A binder for this site on DNA-directed RNA polymerase subunit Rpo5 faces a mixed chemical problem: it has to cover an exposed tryptophan, leucines and methionines while accommodating the glutamines, lysine and backbone groups among them. All structures and binding effects described here were computed, and none was measured.

Target: MTQELLQNKLVPWHEIVLAPEKDQILKKYGLSQDRLPQLLRDDPIVQALEANRGDLIRIIRNSPTAGMSTYYRIVE

Starting antibody Fv: VH: QVQLQQWGAGLLKPSETLSLTCAVYGGSLSGKVWSWIRQPPGKGLEWIGEITRTGITSYNPSLKSRVTMSVDTSKNQFSLKVSSVTAADTAVYFCARRKYSNGPMDVWGKGTTVTVSS VL: QSVLTQPPSASGTPGQRVSISCSGSSSDFAYAFVWWYQQLPGTAPKLLIFLNYKRPSGVPDRFSGSKSGTSASLAISGLRSEDEADYYCAAGDSTLGIWVFGTGTKVTVL

Co-folded model of the target and the binder:
Amino acid sequence: MTQELLQNKLVPWHEIVLAPEKDQILKKYGLSQDRLPQLLRDDPIVQALEANRGDLIRIIRNSPTAGMSTYYRIVE
Amino acid sequence: QVQLQQWGAGLLKPSETLSLTCAVYGGSLSGKVWSWIRQPPGKGLEWIGEITRTGITSYNPSLKSRVTMSVDTSKNQFSLKVSSVTAADTAVYFCARRKYSNGPMDVWGKGTTVTVSS
Amino acid sequence: QSVLTQPPSASGTPGQRVSISCSGSSSDFAYAFVWWYQQLPGTAPKLLIFLNYKRPSGVPDRFSGSKSGTSASLAISGLRSEDEADYYCAAGDSTLGIWVFGTGTKVTVL
């Protein structure tokens, strides 16, 4: 599990969004925490980031055809 | 402010084992990946490998047969061994912290010069 | 086997713009994020650019990065004498499961 993440260099970038910026993002896009897709507490990424319940996770993917894209998830 | 302090033997004879240690200050080993990179004199950077707090490793295939990494959680340290050294292993060796998943090496040690005599 | 090719050197006078290319030979490079590192003489590398174009705190905005599928570029605008250093791109190689550094570019300020 962790070995697979270390070796897969195409895994999207994941980062925790800190509270001041988290609130700005949710307000800007009209999102509520309970409407966002979730990451399970046992998800390997959540464990690796040492993220806590309620943390907003920013996910950035690079694609040669689609370019950079950003998605958000909430840790359940 | 995480800081990395590294040390180890600087002069080796061919066939000996290189052994380096890196200590982590201002943070824990958890949640990050701990890397070793080397740079031969006048040359570029070469990634050697990395290890997690729980001992899971990933090594450069070109070096894998000679490389062993370990972690000592009680001392907040991680280590590199390279067996059967030759002159080609002469380099400055850096330890570094990498953010998990696809993160960059964002904190670096100051380097340890290792010379393998002939 | 992955190689990230950079020009061996680049130069400019103070105030000029210098660009450094980084190109990869593997198909993985089109999907990879590119990092850039600055290495001042006698020092360890320092993260300069991450996620193709983002700057860590403390890096001046005269450093910029970009990536177009098959190649990446670092630009230094308003060149200063303290920018004289070696610069390395880096990317992951998912086929080999390794991190690859570029061949390096020595920037000289004339």

Residues are numbered sequentially along each chain. At the start, both antibody chains surrounded target Trp13, with the heavy chain extending to the target's N-terminal helix and the light chain covering target residues from Ile60 to Met68. Each design added edits to the best so far, the incumbent.

## Design 1: A ring and an acid

With heavy-chain P104F + light-chain G97E, affinity was predicted to fall. Heavy-chain Pro104 had rested against target Trp13, while light-chain Gly97 had grazed target Gln7 and Lys9. The variant could not be placed reliably, so crowding or altered loop shape is only a possible explanation.

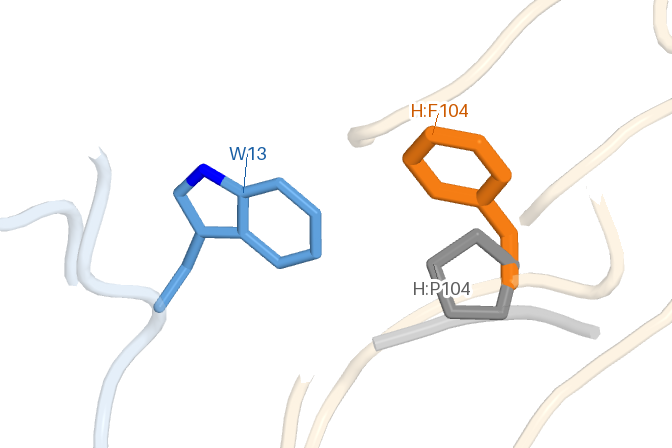
Heavy-chain P104F beside target Trp13, with the old side chain gray, the new one orange and the target blue. Here and below, any dashes link polar atoms that lie close in one sampled model; the description keeps to bonds found in a majority of the models.

## Design 2: Two conservative swaps

The heavy-chain V33I + K99R variant was predicted to bind better and became the incumbent. Heavy-chain Lys99 had only brushed target Trp13, whereas arginine lay against it and hydrogen-bonded to the target's His14 backbone. Arginine's flat guanidinium group suits both jobs. Heavy-chain residue 33 shifted from target Leu6 to Gln7.

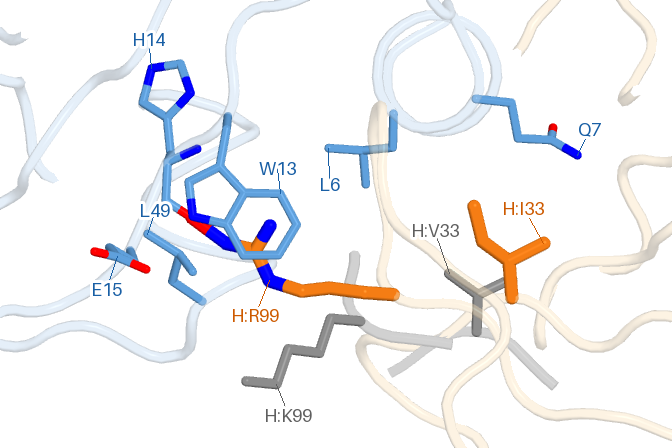
Heavy-chain V33I + K99R with target Leu6, Gln7, Trp13 and His14.

## Design 3: Aromatics for charges

After heavy-chain E50Y + R99F, predicted affinity was far lower, and no dependable pose emerged. Heavy-chain Glu50 had formed a salt bridge with target Lys9 and a hydrogen bond with Gln7. Tyrosine lacks that charge, and phenylalanine cannot reproduce arginine's side-chain hydrogen bond, so either edit could have been responsible.

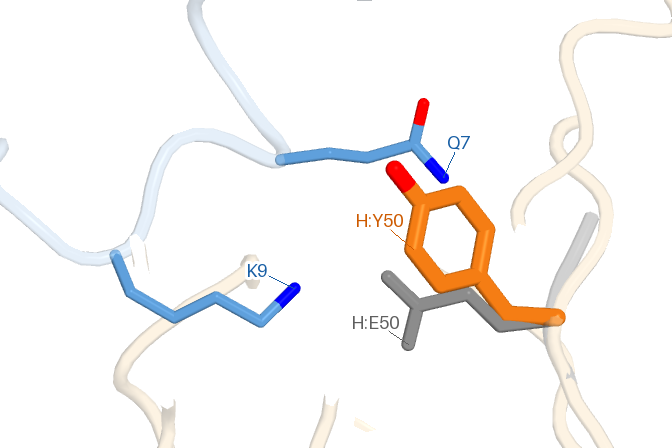
Heavy-chain E50Y, overlaid on the earlier pose, with target Gln7 and Lys9.

## Design 4: One longer, one shorter

Introducing heavy-chain T52Q + R99G sharply lowered computed affinity and left the pose uncertain. Heavy-chain Thr52 had nestled against target Gln3 and Gln7, where glutamine may have been too long. Glycine removed the side chain that reached target Trp13 and His14.

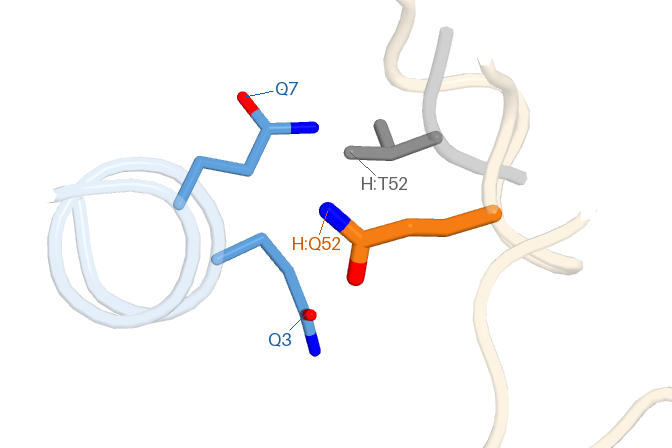
Heavy-chain T52Q beside target Gln3 and Gln7.

## Design 5: Tyrosines and leucines

Our model suggested that heavy-chain T52Y + S58L + Y100L + light-chain G97Y hindered recognition. Heavy-chain Tyr100 had covered target Leu6, Ala48 and Leu49. Leucine offered less surface, and the other edits added bulk near the N-terminal helix, but without a trustworthy pose the cause remained open.

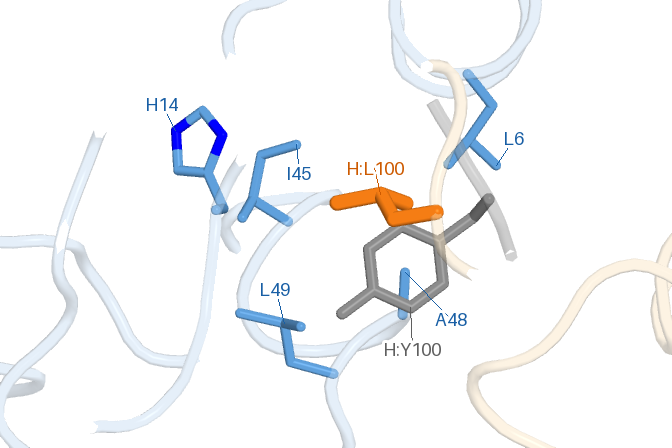
Heavy-chain Y100L with target Leu6, Ala48 and Leu49.

## Design 6: Two valines

With heavy-chain I33V + light-chain A30V, affinity was expected to hold steady, and the incumbent stayed. Heavy-chain Val33 touched target Leu6 and Gln7, while light-chain Val30 kept alanine's contact with target Pro64. Undoing V33I at no apparent cost hinted that K99R had mattered more in design 2, although A30V could have masked a loss.

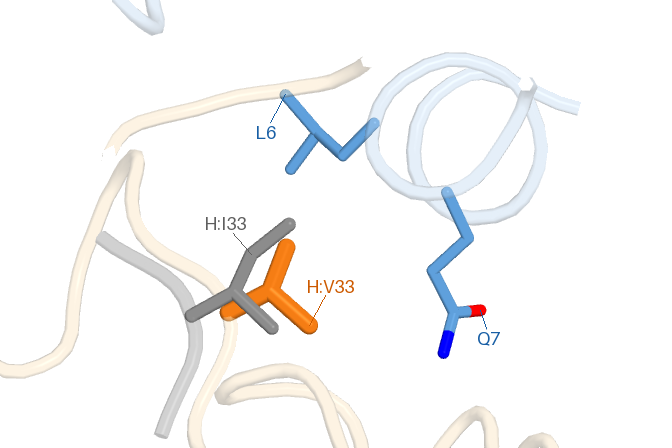
Heavy-chain I33V beside target Leu6 and Gln7.

## Design 7: CDR-L1 and the framework

The light-chain Y31N + A32S + F33Q + F50W variant was predicted to bind far worse and had no reliable pose. Light-chain Phe33 had spanned target Trp13, Ile60, Arg61, Asn62 and Met68, and light-chain Tyr31 had met target Pro64. Polar amides probably covered this patch poorly, though enlarging light-chain Phe50 beside target Trp13 may also have hurt.

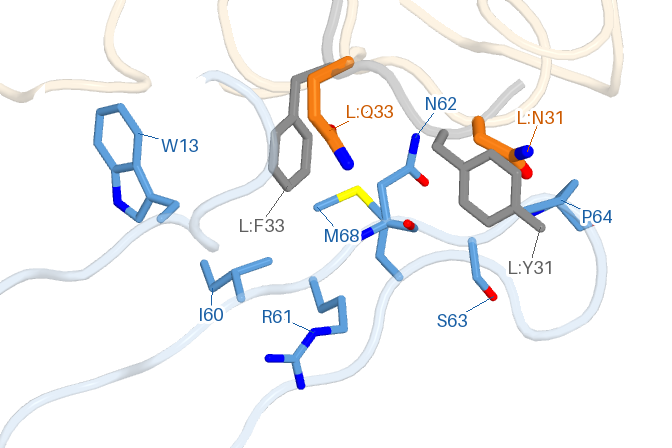
Light-chain F33Q + Y31N, overlaid on the earlier pose, with target Trp13, Ile60, Pro64 and Met68.

## Design 8: Neighbors in CDR-L2

After light-chain L51D + N52Q, modelled affinity was much lower and the pose unresolved. Light-chain Leu51 had contacted target Trp13, and light-chain Asn52 had met target Met68. Burying aspartate against tryptophan would plausibly strip water from a charge without supplying a partner.

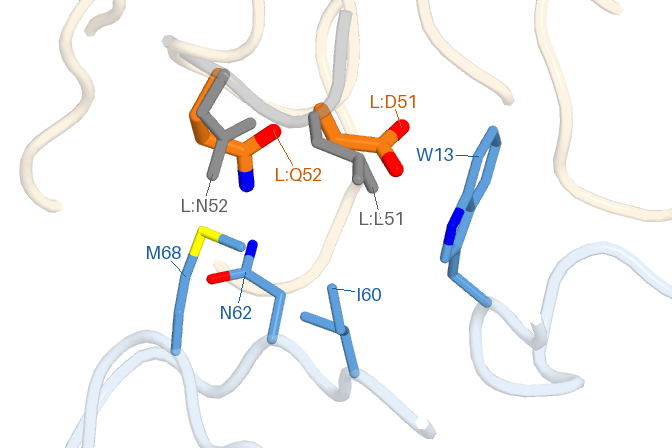
Light-chain L51D + N52Q, overlaid on the earlier pose, with target Trp13 and Met68.

## Design 9: Two glutamines

Introducing light-chain A32Q + W99Q left predicted affinity about the same, and neither edit was kept. Light-chain residue 32 still bonded to target Asn62 through its own backbone, which needs no particular side chain. Light-chain Gln99 largely lost touch with target Lys9, perhaps offset by new heavy-chain hydrogen bonds to the target backbone at Leu6 and His14.

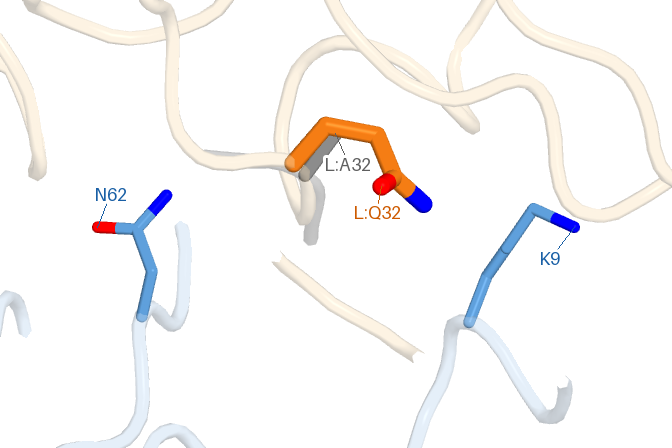
Light-chain A32Q with target Lys9 and Asn62.

## Design 10: Trading polarity

Our model suggested that heavy-chain S101L + light-chain Y53N enhanced recognition, and both were carried forward. Heavy-chain Ser101 had touched target Val11 and shared a backbone hydrogen bond with Leu6. Leucine instead reached target Met1, Ile45 and Ala48. That hydrophobic contact may have outweighed the retreat of light-chain residue 53 from target Met68.

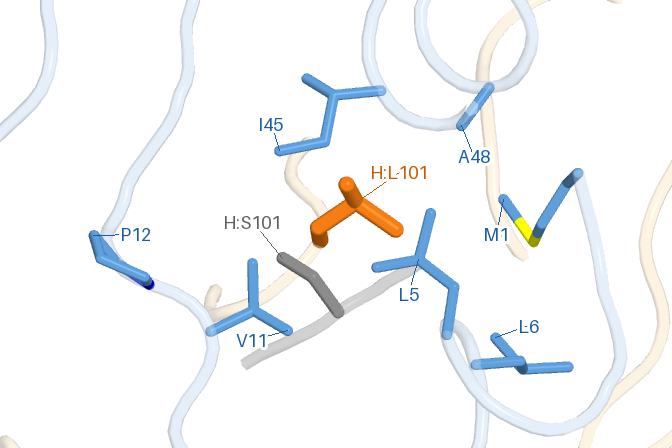
Heavy-chain S101L among target Met1, Val11, Ile45 and Ala48.

## Design 11: Edits across three loops

With heavy-chain S58N + R98I + light-chain S94A + T95S, affinity was predicted to rise, giving a new incumbent. Heavy-chain Asn58 hydrogen-bonded to target Gln7, where serine had bonded to Lys9. Replacing heavy-chain Arg98 removed a positive charge near target Lys9, possibly easing repulsion, although isoleucine made no lasting contact. Light-chain Ala94 gave up serine's hydrogen bonds but stayed against target Leu10, and light-chain residue 95 remained without a steady partner. No single edit could be credited.

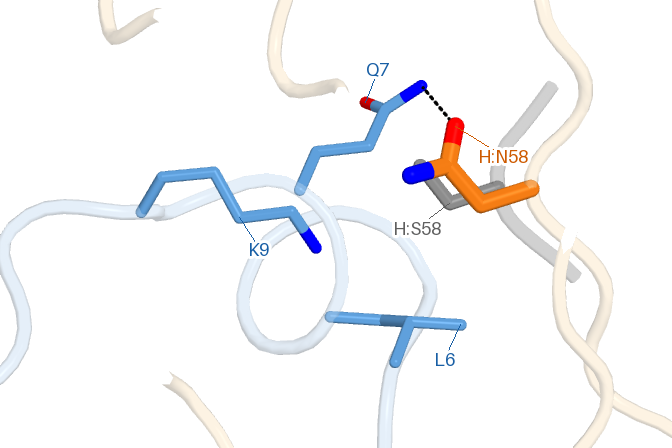
Heavy-chain S58N with target Leu6, Gln7 and Lys9.

## Design 12: CDR-H1 and CDR-H3

The heavy-chain I33Y + N102L variant bound far worse in the prediction, with no settled pose. Heavy-chain Asn102 had touched target Trp13 and hydrogen-bonded to the Val11 backbone, a bond leucine's side chain cannot make. Tyrosine may also have crowded target Leu6, where isoleucine had fitted.

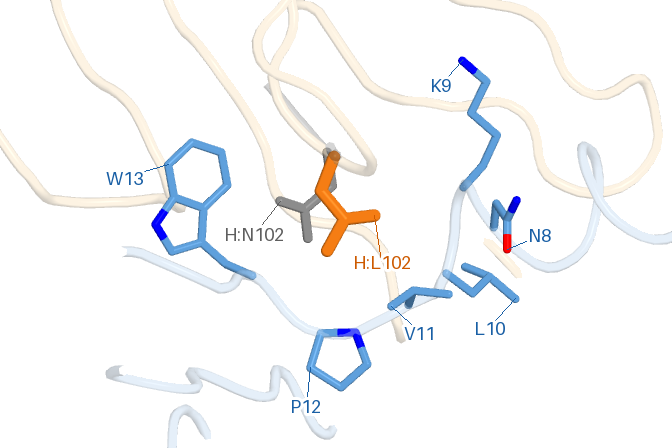
Heavy-chain N102L near target Lys9, Val11 and Trp13.

## Design 13: Two smaller residues

After heavy-chain S30G + light-chain W99H, computed affinity was higher, and this became the incumbent. Light-chain His99 held the contact with target Lys9 that tryptophan had made and glutamine had mostly lost, suggesting that a compact ring sufficed. Heavy-chain Asn102 also gained contact with that lysine. Heavy-chain residue 30 still only skimmed target Glu50, so the contacts did not fully explain the gain.

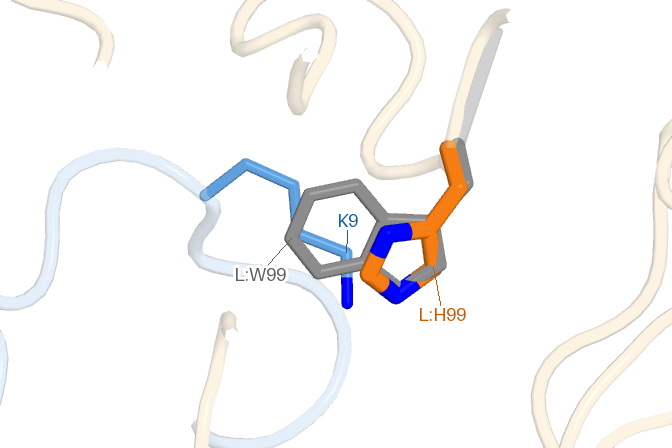
Light-chain W99H beside target Lys9.

## Design 14: Two light-chain aromatics

Introducing light-chain L51W + D93Y greatly lowered predicted affinity and left no convincing pose. Tryptophan may have overfilled leucine's place against target Trp13. Replacing light-chain Asp93 also removed a negative charge on the fringe of target Lys9.

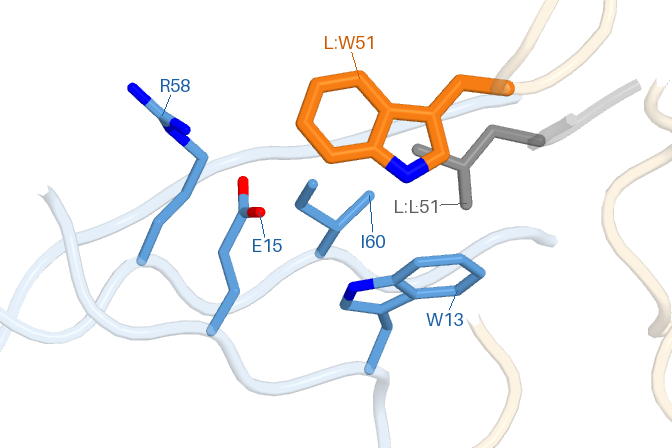
Light-chain L51W with target Trp13, Glu15, Arg58 and Ile60.

## Design 15: An indole and a carboxylate

Our model suggested that light-chain F33W + N52D severely hindered recognition, leaving the pose in doubt. Tryptophan may not have fitted where phenylalanine met target Ile60, Arg61, Asn62 and Met68. Aspartate added a charge where asparagine had lightly touched the same patch.

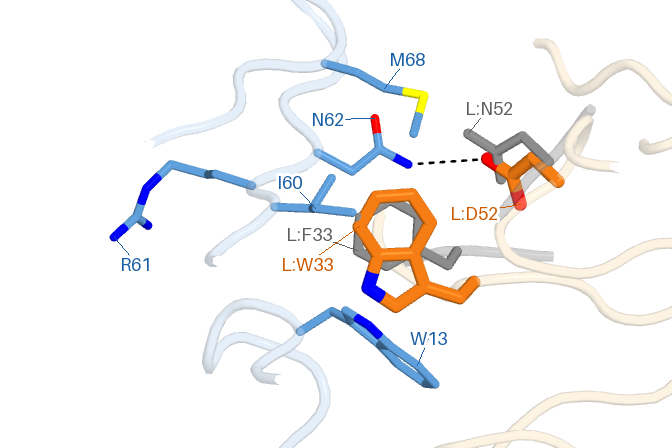
Light-chain F33W + N52D with target Ile60, Arg61, Asn62 and Met68.

## Design 16: Close chemical relatives

With heavy-chain N58D + light-chain F33Y, affinity was predicted to fall steeply, and the variant could not be positioned with confidence. Aspartate lacks the amide donor that may have served target Gln7. Tyrosine's hydroxyl might have found neither room nor a partner near target Ile60 and Met68.

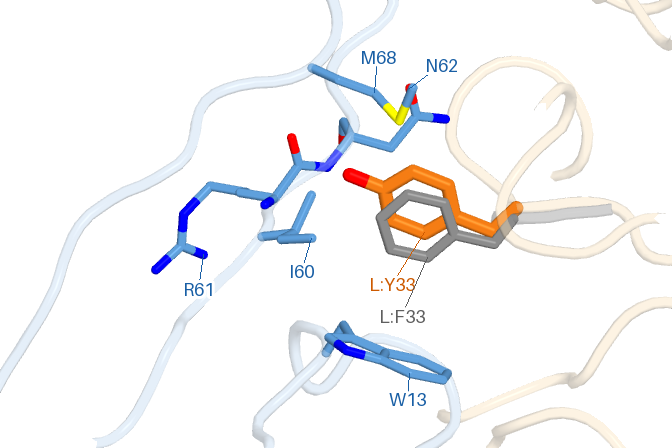
Light-chain F33Y, overlaid on the earlier pose, with target Ile60, Arg61, Asn62 and Met68.

## What the predictions favor

Design 13 was the overall best, predicted to bind far better than the start, with moderate confidence in its interface. It carried heavy-chain S30G + V33I + S58N + R98I + K99R + S101L and light-chain Y53N + S94A + T95S + W99H.

Final design: VH: QVQLQQWGAGLLKPSETLSLTCAVYGGSLGGKIWSWIRQPPGKGLEWIGEITRTGITNYNPSLKSRVTMSVDTSKNQFSLKVSSVTAADTAVYFCARIRYLNGPMDVWGKGTTVTVSS VL: QSVLTQPPSASGTPGQRVSISCSGSSSDFAYAFVWWYQQLPGTAPKLLIFLNNKRPSGVPDRFSGSKSGTSASLAISGLRSEDEADYYCAAGDASLGIHVFGTGTKVTVL

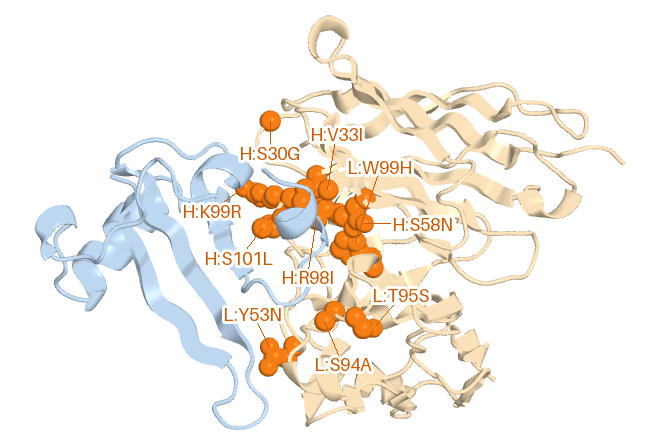
The final complex, with the target pale blue, the binder pale orange and side chains changed from the start as orange spheres.

Because edits came in groups, single-position preferences are inferences. Along the target's N-terminal helix, the predictions favor heavy-chain Leu101 for hydrophobic contact and heavy-chain Asn58 for hydrogen bonding. Around target Lys9, they favor acidic heavy-chain Glu50, an uncharged heavy-chain residue 98, a compact ring at light-chain 99, and the amide of heavy-chain Asn102 to bond with the target backbone.

Near target Trp13, they favor arginine at heavy-chain 99 and a nonpolar enclosure of heavy-chain Pro104 with light-chain Trp35, Phe50 and Leu51. The target patch from Ile60 to Met68 appears to want the plain ring of light-chain Phe33. Every design that replaced light-chain Phe33 or Leu51, or heavy-chain Glu50, Arg99 or Asn102, had far lower predicted affinity. The predictions thus argue against adding bulk or polarity at those two hydrophobic contacts, or stripping the polar groups from those three heavy-chain positions.